Client: The target is the DUF6894 domain-containing protein from Rubellimicrobium rubrum: MPRYFFNIEDDRHLSDQVGVVLPDLEAARVTAVATSGAIIKDHAKRFWPDPNWKMRVTDEQGSIVCDLSFTGTVGAS

The starting nanobody, numbered sequentially along its chain, is: QVQLQESGGGLVQPGGSLRLSCAASGLTPDAPEMSWYRQAPGKERELVATTFSSGTLRQYADSVKGRFTISRDNAKNTVSLQMNSLKPEDTAVYYCNLEREDPDGLDYYWGQGTQVTVSS

The predicted pose of the binder on its target:
Amino acid sequence: MPRYFFNIEDDRHLSDQVGVVLPDLEAARVTAVATSGAIIKDHAKRFWPDPNWKMRVTDEQGSIVCDLSFTGTVGAS
Amino acid sequence: QVQLQESGGGLVQPGGSLRLSCAASGLTPDAPEMSWYRQAPGKERELVATTFSSGTLRQYADSVKGRFTISRDNAKNTVSLQMNSLKPEDTAVYYCNLEREDPDGLDYYWGQGTQVTVSS
Repeated sequence: MPRYFFNIEDDRHLSDQVGVVLPDLEAARVTAVATSGAIIKDHAKRFWPDPNWKMRVTDEQGSIVCDLSFTGTVGAS
Repeated sequence: QVQLQESGGGLVQPGGSLRLSCAASGLTPDAPEMSWYRQAPGKERELVATTFSSGTLRQYADSVKGRFTISRDNAKNTVSLQMNSLKPEDTAVYYCNLEREDPDGLDYYWGQGTQVTVSS
């Protein structure tokens, strides 16, 4: 089964070096959504100072499987 | 209230291995993000590896990529760092960290640190 790498784009310069073995591209994309949602939920208070959260998923060849972004804007009061 | 206790440090030869462990106790046994940091003499504390409550994602600094493995046991509320192929530049005090953000600011919980020395 293929291996996929899930990288959070932030200023900490970290990367996923282990990856996750999943059946196919569709499974990787579903996992990306589920995982990003859980992380965003757990860090909700951190989101608004910098309302831009991104994840990039790649395969073993480095090809992009998906890019996810979660953004927000506040209204004028 | 939240207490972190590291263990497993020591003196090891270059190319050797160590396994660090960190036990968390207190009000937040299921922290969203737990990490290992290190601080070498005369240097700033740097993030080495992090893991999330899901356990699926593990992320590492480039300097330890391929050599260190972070793992998490949510049942025991522990995080571990397996360090292989150790180099003299890995010599540092290693700190376990739990980070939480609330409306009043960031809450950071740190252990006392455990010394890792890589020397012949």

Consultant: All structures and effects of sequence changes here are inferred from a prediction model, not measured.

Client: Sort T50Q+S53Y into one of three bins: stronger binder, weaker binder, or no change.

Consultant: Weaker binder, as predicted. Both substitutions enlarge CDR2 side chains, but neither the start nor this mutant docks convincingly, so contacts cannot explain the drop.

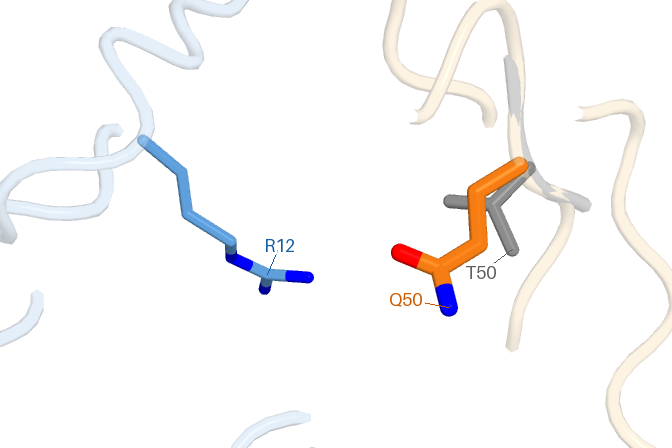
T50Q near target Arg12, with the old binder overlaid on the new pose; old side chains are gray, new ones orange and target residues blue. The close-ups each come from a single predicted structure, whose polar contacts are dashed; only those that persist from model to model count as bonds in the text.

Client: What's the verdict on P32S+E33R?

Consultant: Unfavourable, with weaker predicted binding. CDR1 loses a rigid proline and reverses a charge, again without a reliable pose to interpret.

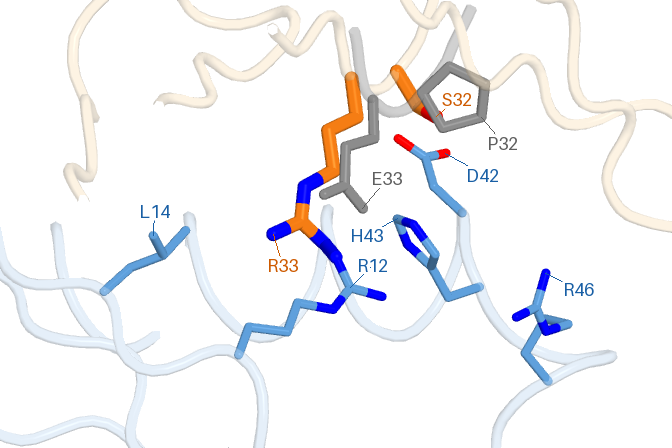
P32S+E33R with target Arg12, Asp42, His43 and Arg46.

Client: Summarise the binding consequence of E33F+P103D.

Consultant: Essentially unaltered, by prediction. An aromatic ring in CDR1 and an acid in CDR3 leave the docking uncertain. The start remains the running best.

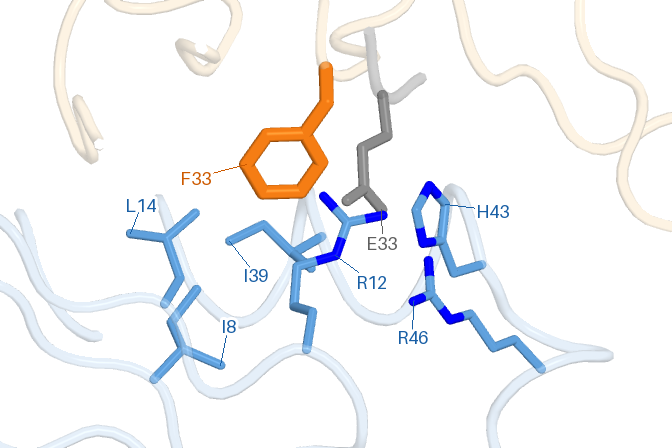
E33F with target Arg12, His43 and Arg46.

Client: Is binding worse or better with G55V?

Consultant: Far better, in the model, and a credible pose appears. In CDR2, Val55 rests against the target's helical Thr35 and Ile39. Its branched, nonpolar side chain probably supplies an anchor that glycine cannot. This becomes the running best.

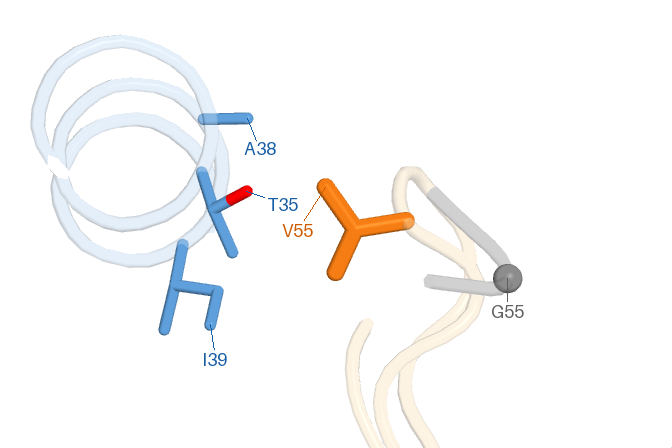
G55V with target Thr35, Ala38 and Ile39.

Client: What's your best estimate: does D102N strengthen, weaken or preserve binding?

Consultant: Preserves it, by this estimate. This CDR3 residue hydrogen-bonds to target Lys45 through its backbone in both versions, so losing the side-chain charge seems unimportant.

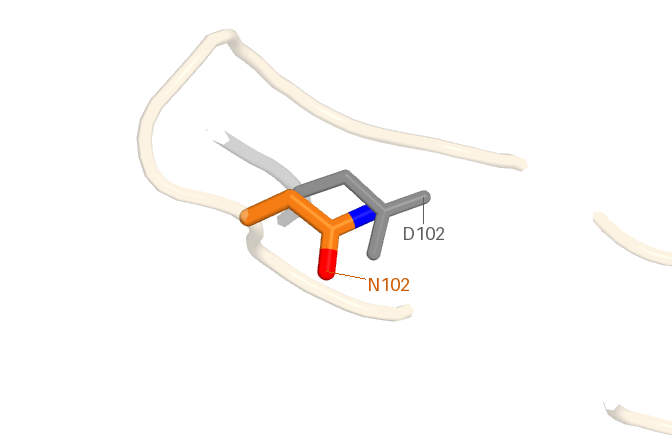
D102N, with no target residue close enough to draw.

Client: Which bin for Q59D: stronger, weaker or no change?

Consultant: A much weaker predicted binder. Gln59 in CDR2 hydrogen-bonds to the target's strand backbone at Phe6 and Ile8 and lies against Ile8, Leu14 and Ser15. With aspartate, the pose becomes unreliable. A short, charged side chain probably suits this partly hydrophobic spot poorly.

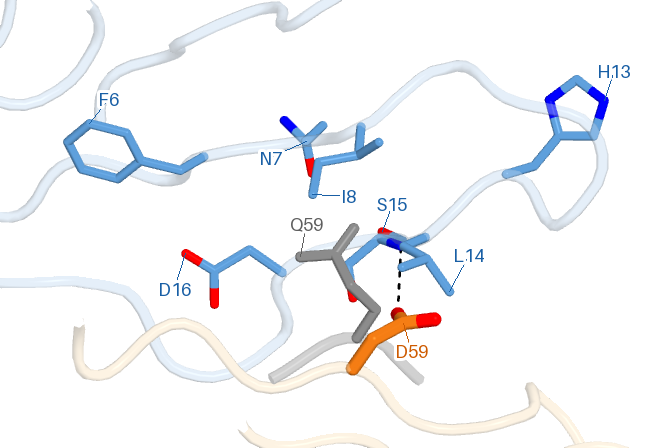
Q59D with target Phe6, Ile8, Leu14 and Ser15.

Client: And the verdict on Q59T+L106M?

Consultant: Strongly unfavourable for predicted binding. Thr59 still meets target Leu14 and Ser15 but loses Ile8 and both backbone hydrogen bonds. In CDR3, Leu106 lies against target Arg46, whereas methionine only grazes His43 and Lys45. Either loss could be responsible.

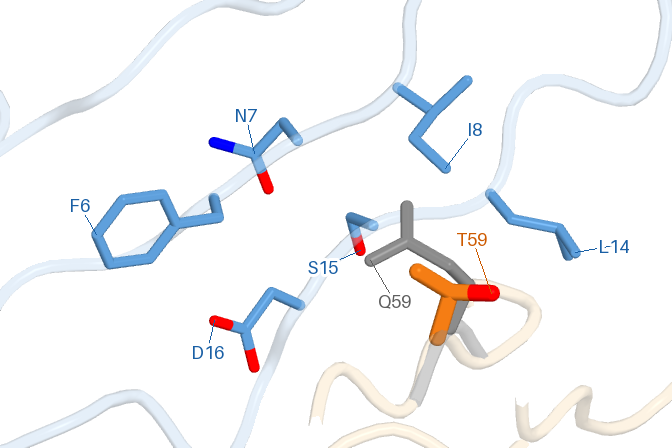
Q59T with target Phe6, Ile8, Leu14 and Ser15.

Client: Summarise the consequence of L57F+E101G.

Consultant: Greatly reduced binding is expected, with no dependable pose. Leu57 in CDR2 nestles against target Phe6, Ile8 and Asp16, where a ring may be too bulky. Glu101 in CDR3 contacts target His43 and Lys45 and hydrogen-bonds to Ala44's backbone, which a glycine has no side chain to do. The effects cannot be separated.

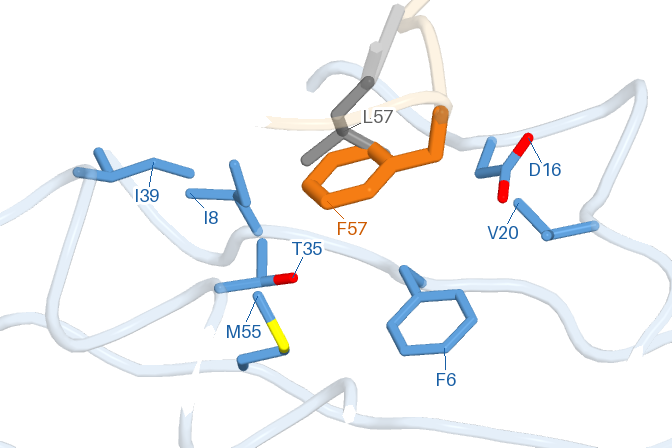
L57F with target Phe6, Ile8 and Asp16.

Client: Worse or better with Q59I+L106W?

Consultant: Far worse, by prediction. Ile59 keeps the packing on target Ile8, Leu14 and Ser15 but cannot make glutamine's hydrogen bonds. Trp106 spreads over target Asp42, His43, Lys45 and Arg46, and binder Glu101 gains a salt bridge to Lys45. Broader contact does not rescue the pair, though which substitution hurts is unclear.

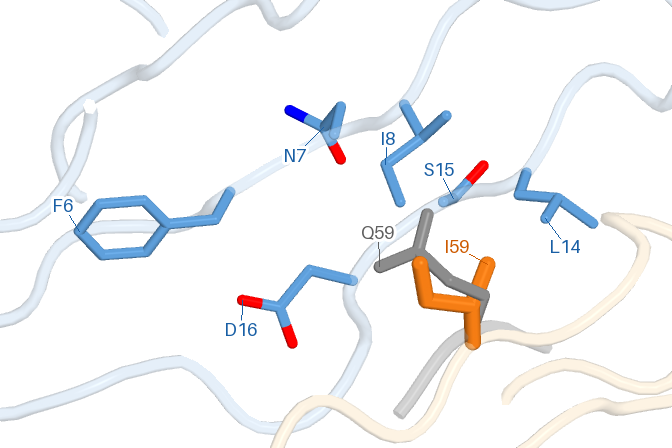
Q59I with target Phe6, Ile8, Leu14 and Ser15.

Client: Would you estimate that L57F+E101I strengthens, weakens or preserves binding?

Consultant: Weakens it greatly, by this estimate, and the docking is again uncertain. Both mutants with Phe57 fare badly, which is consistent with crowding near target Phe6 and Ile8. Both also remove the binder's acid beside target Lys45, so that explanation fits equally well.

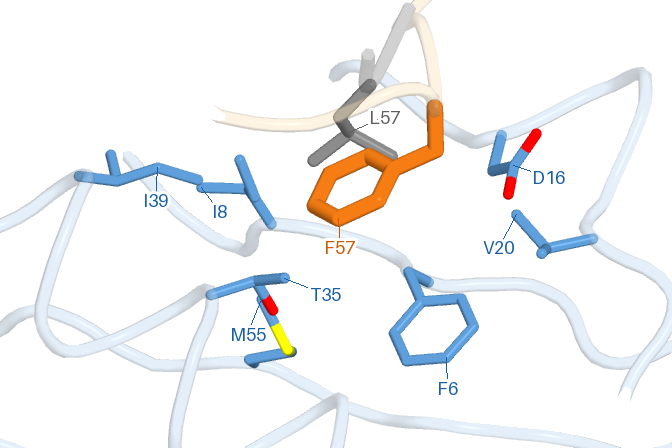
L57F with target Phe6, Ile8 and Asp16.

Client: Sort Q59F+E99W into one of the three bins.

Consultant: No real change predicted. Phe59 lies on target Ile8 and Leu14 without glutamine's hydrogen bonds. In CDR3, Trp99 trades a salt bridge with target Arg46 for packing on His43 and Arg46. Binder Asp62, Phe68 and Asp107 pick up target Ser15, Gln17 and Lys45 respectively, while binder Leu57 and Asp102 lose contacts. Gains may offset losses, so Gln59's bonds appear replaceable in this setting.

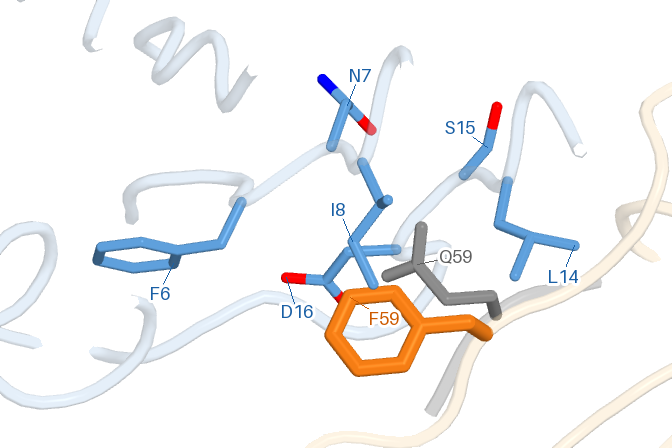
Q59F with target Phe6, Ile8 and Leu14.

Client: What's the verdict on P32Y+F52Y?

Consultant: Neutral, with predicted binding about the same. Pro32 sits against target Asp42 and His43, while tyrosine merely brushes His43. In CDR2, Tyr52 keeps phenylalanine's packing on target Ile8 and Ile39, gives up His43 and hydrogen-bonds to Arg12. Binder Gln59 loses its bond to Phe6, but new contacts form elsewhere, so this looks like an even trade.

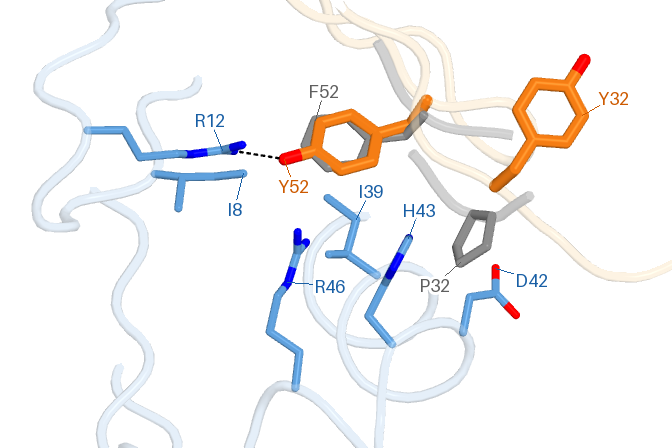
P32Y+F52Y with target Ile8, Arg12, Ile39, Asp42 and His43.

Client: Summarise what T50V+F52G does to binding.

Consultant: Sharply reduced, in the model, with no trustworthy pose. Thr50 has only glancing contact with target Arg12 and Leu14, whereas Phe52 covers Ile8, Ile39 and His43. Removing that ring is the likelier cause, though it is not tested alone.

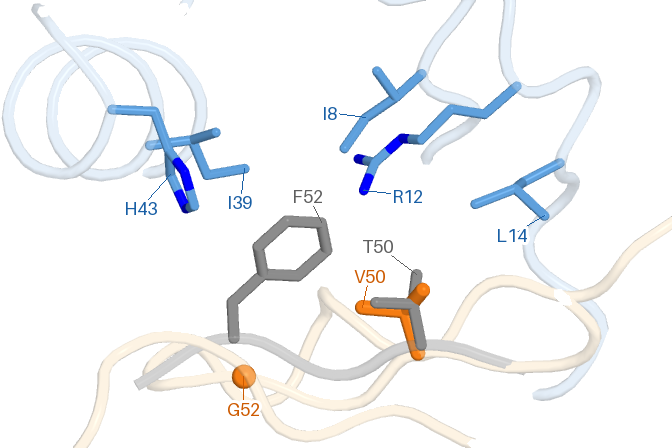
T50V+F52G with target Ile8, Arg12, Leu14, Ile39 and His43.

Client: Is binding worse or better with E101D+L106Y?

Consultant: Better, as computed. The shorter Asp101 exchanges glutamate's contacts for a salt bridge with target Lys45. Tyr106 extends from target Arg46 onto His43 and Lys45, and hydrogen-bonds to the backbone of Asp42 and Ala44. A ring with a polar tip plausibly suits this helical stretch, but the pair shares the credit. Both join Val55 in the running best.

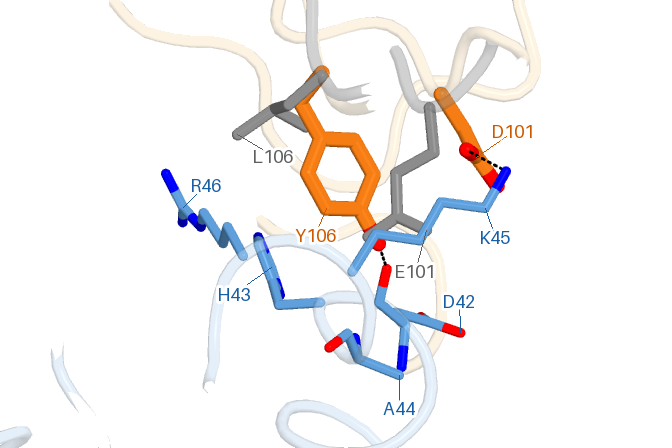
E101D+L106Y with target Asp42, His43, Ala44, Lys45 and Arg46.

Client: Your estimate for L57S+Y108D: strengthens, weakens or preserves?

Consultant: Weakens it greatly, by this estimate. Small, polar Ser57 scarcely reaches target Phe6 and loses Ile8 and Asp16. In CDR3, Asp108 turns tyrosine's hydrogen bond with target Arg46 into a salt bridge, but binder Tyr106 loses its hold on Asp42, His43 and Ala44. The new charge pair apparently cannot offset losses at two sites.

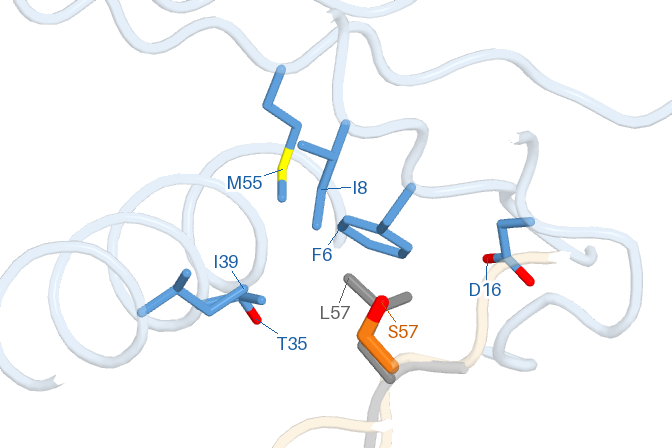
L57S with target Phe6, Ile8 and Asp16.

Client: Which bin does R58G+Y108H fall into?

Consultant: A much stronger predicted binder. Position 58 in CDR2 only skims target Ser15 and Asp16 before and after, and His108 drops the bond to Arg46 without a lasting replacement. Binder Tyr60 gains target Val18, while binder Leu57 leaves Phe6 and Ile8 and binder Lys65 leaves Gln17. These contacts do not explain so large a gain. Both substitutions enter the running best.

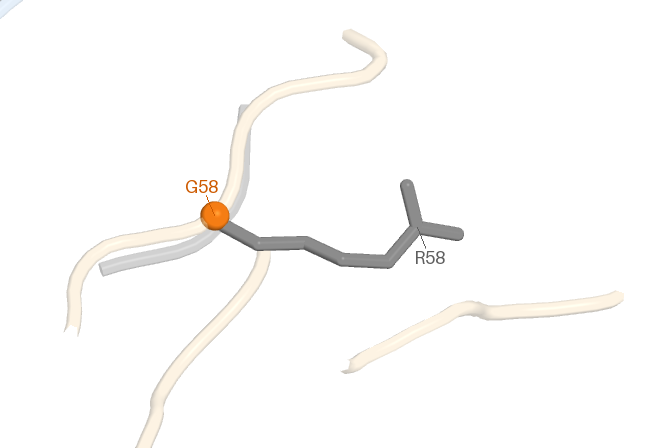
R58G, with no target residue close enough to draw.

Client: What's the verdict on D102Y?

Consultant: Neutral, by prediction. The backbone bond to target Lys45 persists, and binder Pro103 adds another. Salt bridges from binder Glu33 to Arg46 and binder Asp101 to Lys45 disappear at little apparent net cost.

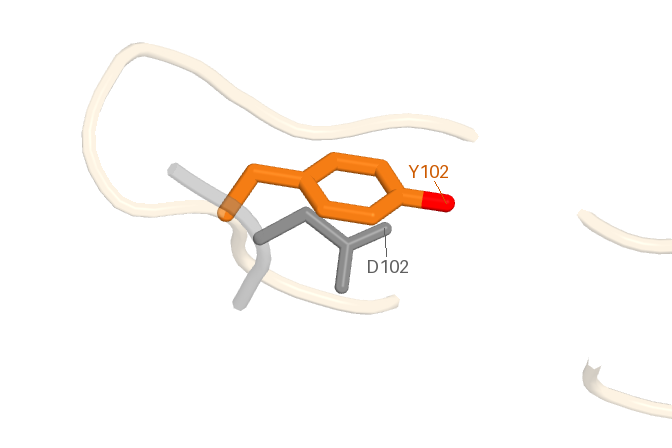
D102Y, with no target residue close enough to draw.

Client: Summarise the binding consequence of D102V.

Consultant: Predicted binding is about unaltered. Binder Asp101 again loses its salt bridge, but Val102 keeps the backbone bond to target Lys45. As with asparagine and tyrosine, the side chain seems to matter little.

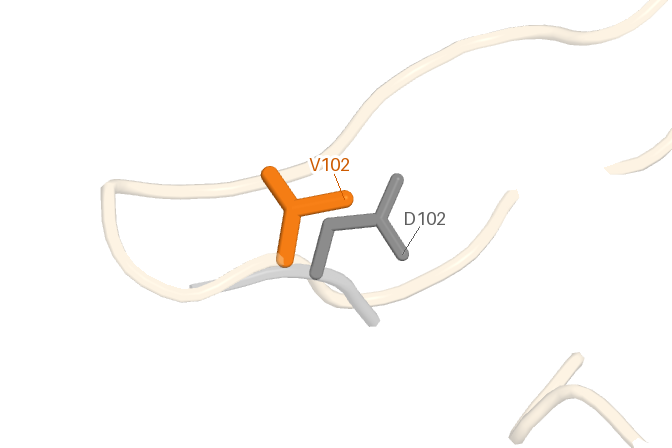
D102V, with no target residue close enough to draw.

Client: Which design is best overall?

Consultant: G55V+R58G+E101D+L106Y+Y108H, which has a confidently modelled interface and is predicted to bind far better than the start: QVQLQESGGGLVQPGGSLRLSCAASGLTPDAPEMSWYRQAPGKERELVATTFSSVTLGQYADSVKGRFTISRDNAKNTVSLQMNSLKPEDTAVYYCNLERDDPDGYDHYWGQGTQVTVSS

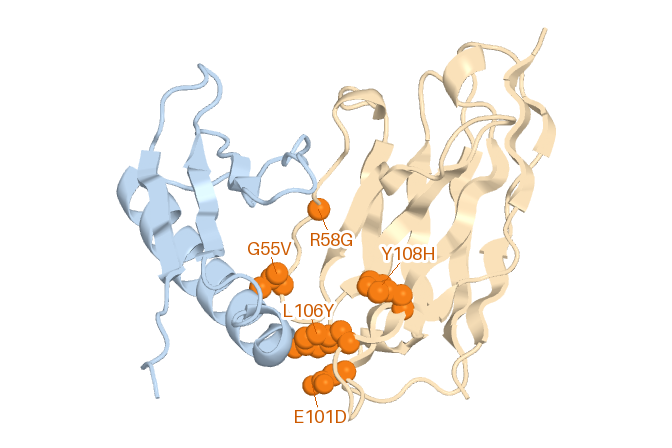
The final complex, with the target pale blue, the binder pale orange and side chains that differ from the start as orange spheres.

Client: So what does this target want from a binder?

Consultant: The predictions favour nonpolar CDR2 side chains against the target's helix and strand: valine at 55 on Thr35 and Ile39, the only gain traced to one substitution, and an aromatic ring at 52 on Ile8 and Ile39. Binder Gln59 bonds to the strand backbone, and framework residues 60, 61 and 66 hold the target's Ser15 to Val18 loop.

Around target Asp42 to Arg46, they favour tyrosine at binder 106 together with aspartate at 101, while binder Glu33 and Glu99 pair with Arg46. Position 102 tolerates varied side chains. Gly58 and His108 are favoured as a pair, for unclear reasons.

They argue against aspartate at 59. With less certainty, because the substitutions come in pairs, they also disfavour threonine or isoleucine at 59, glycine at 52, phenylalanine or serine at 57, and removing the acid at 101.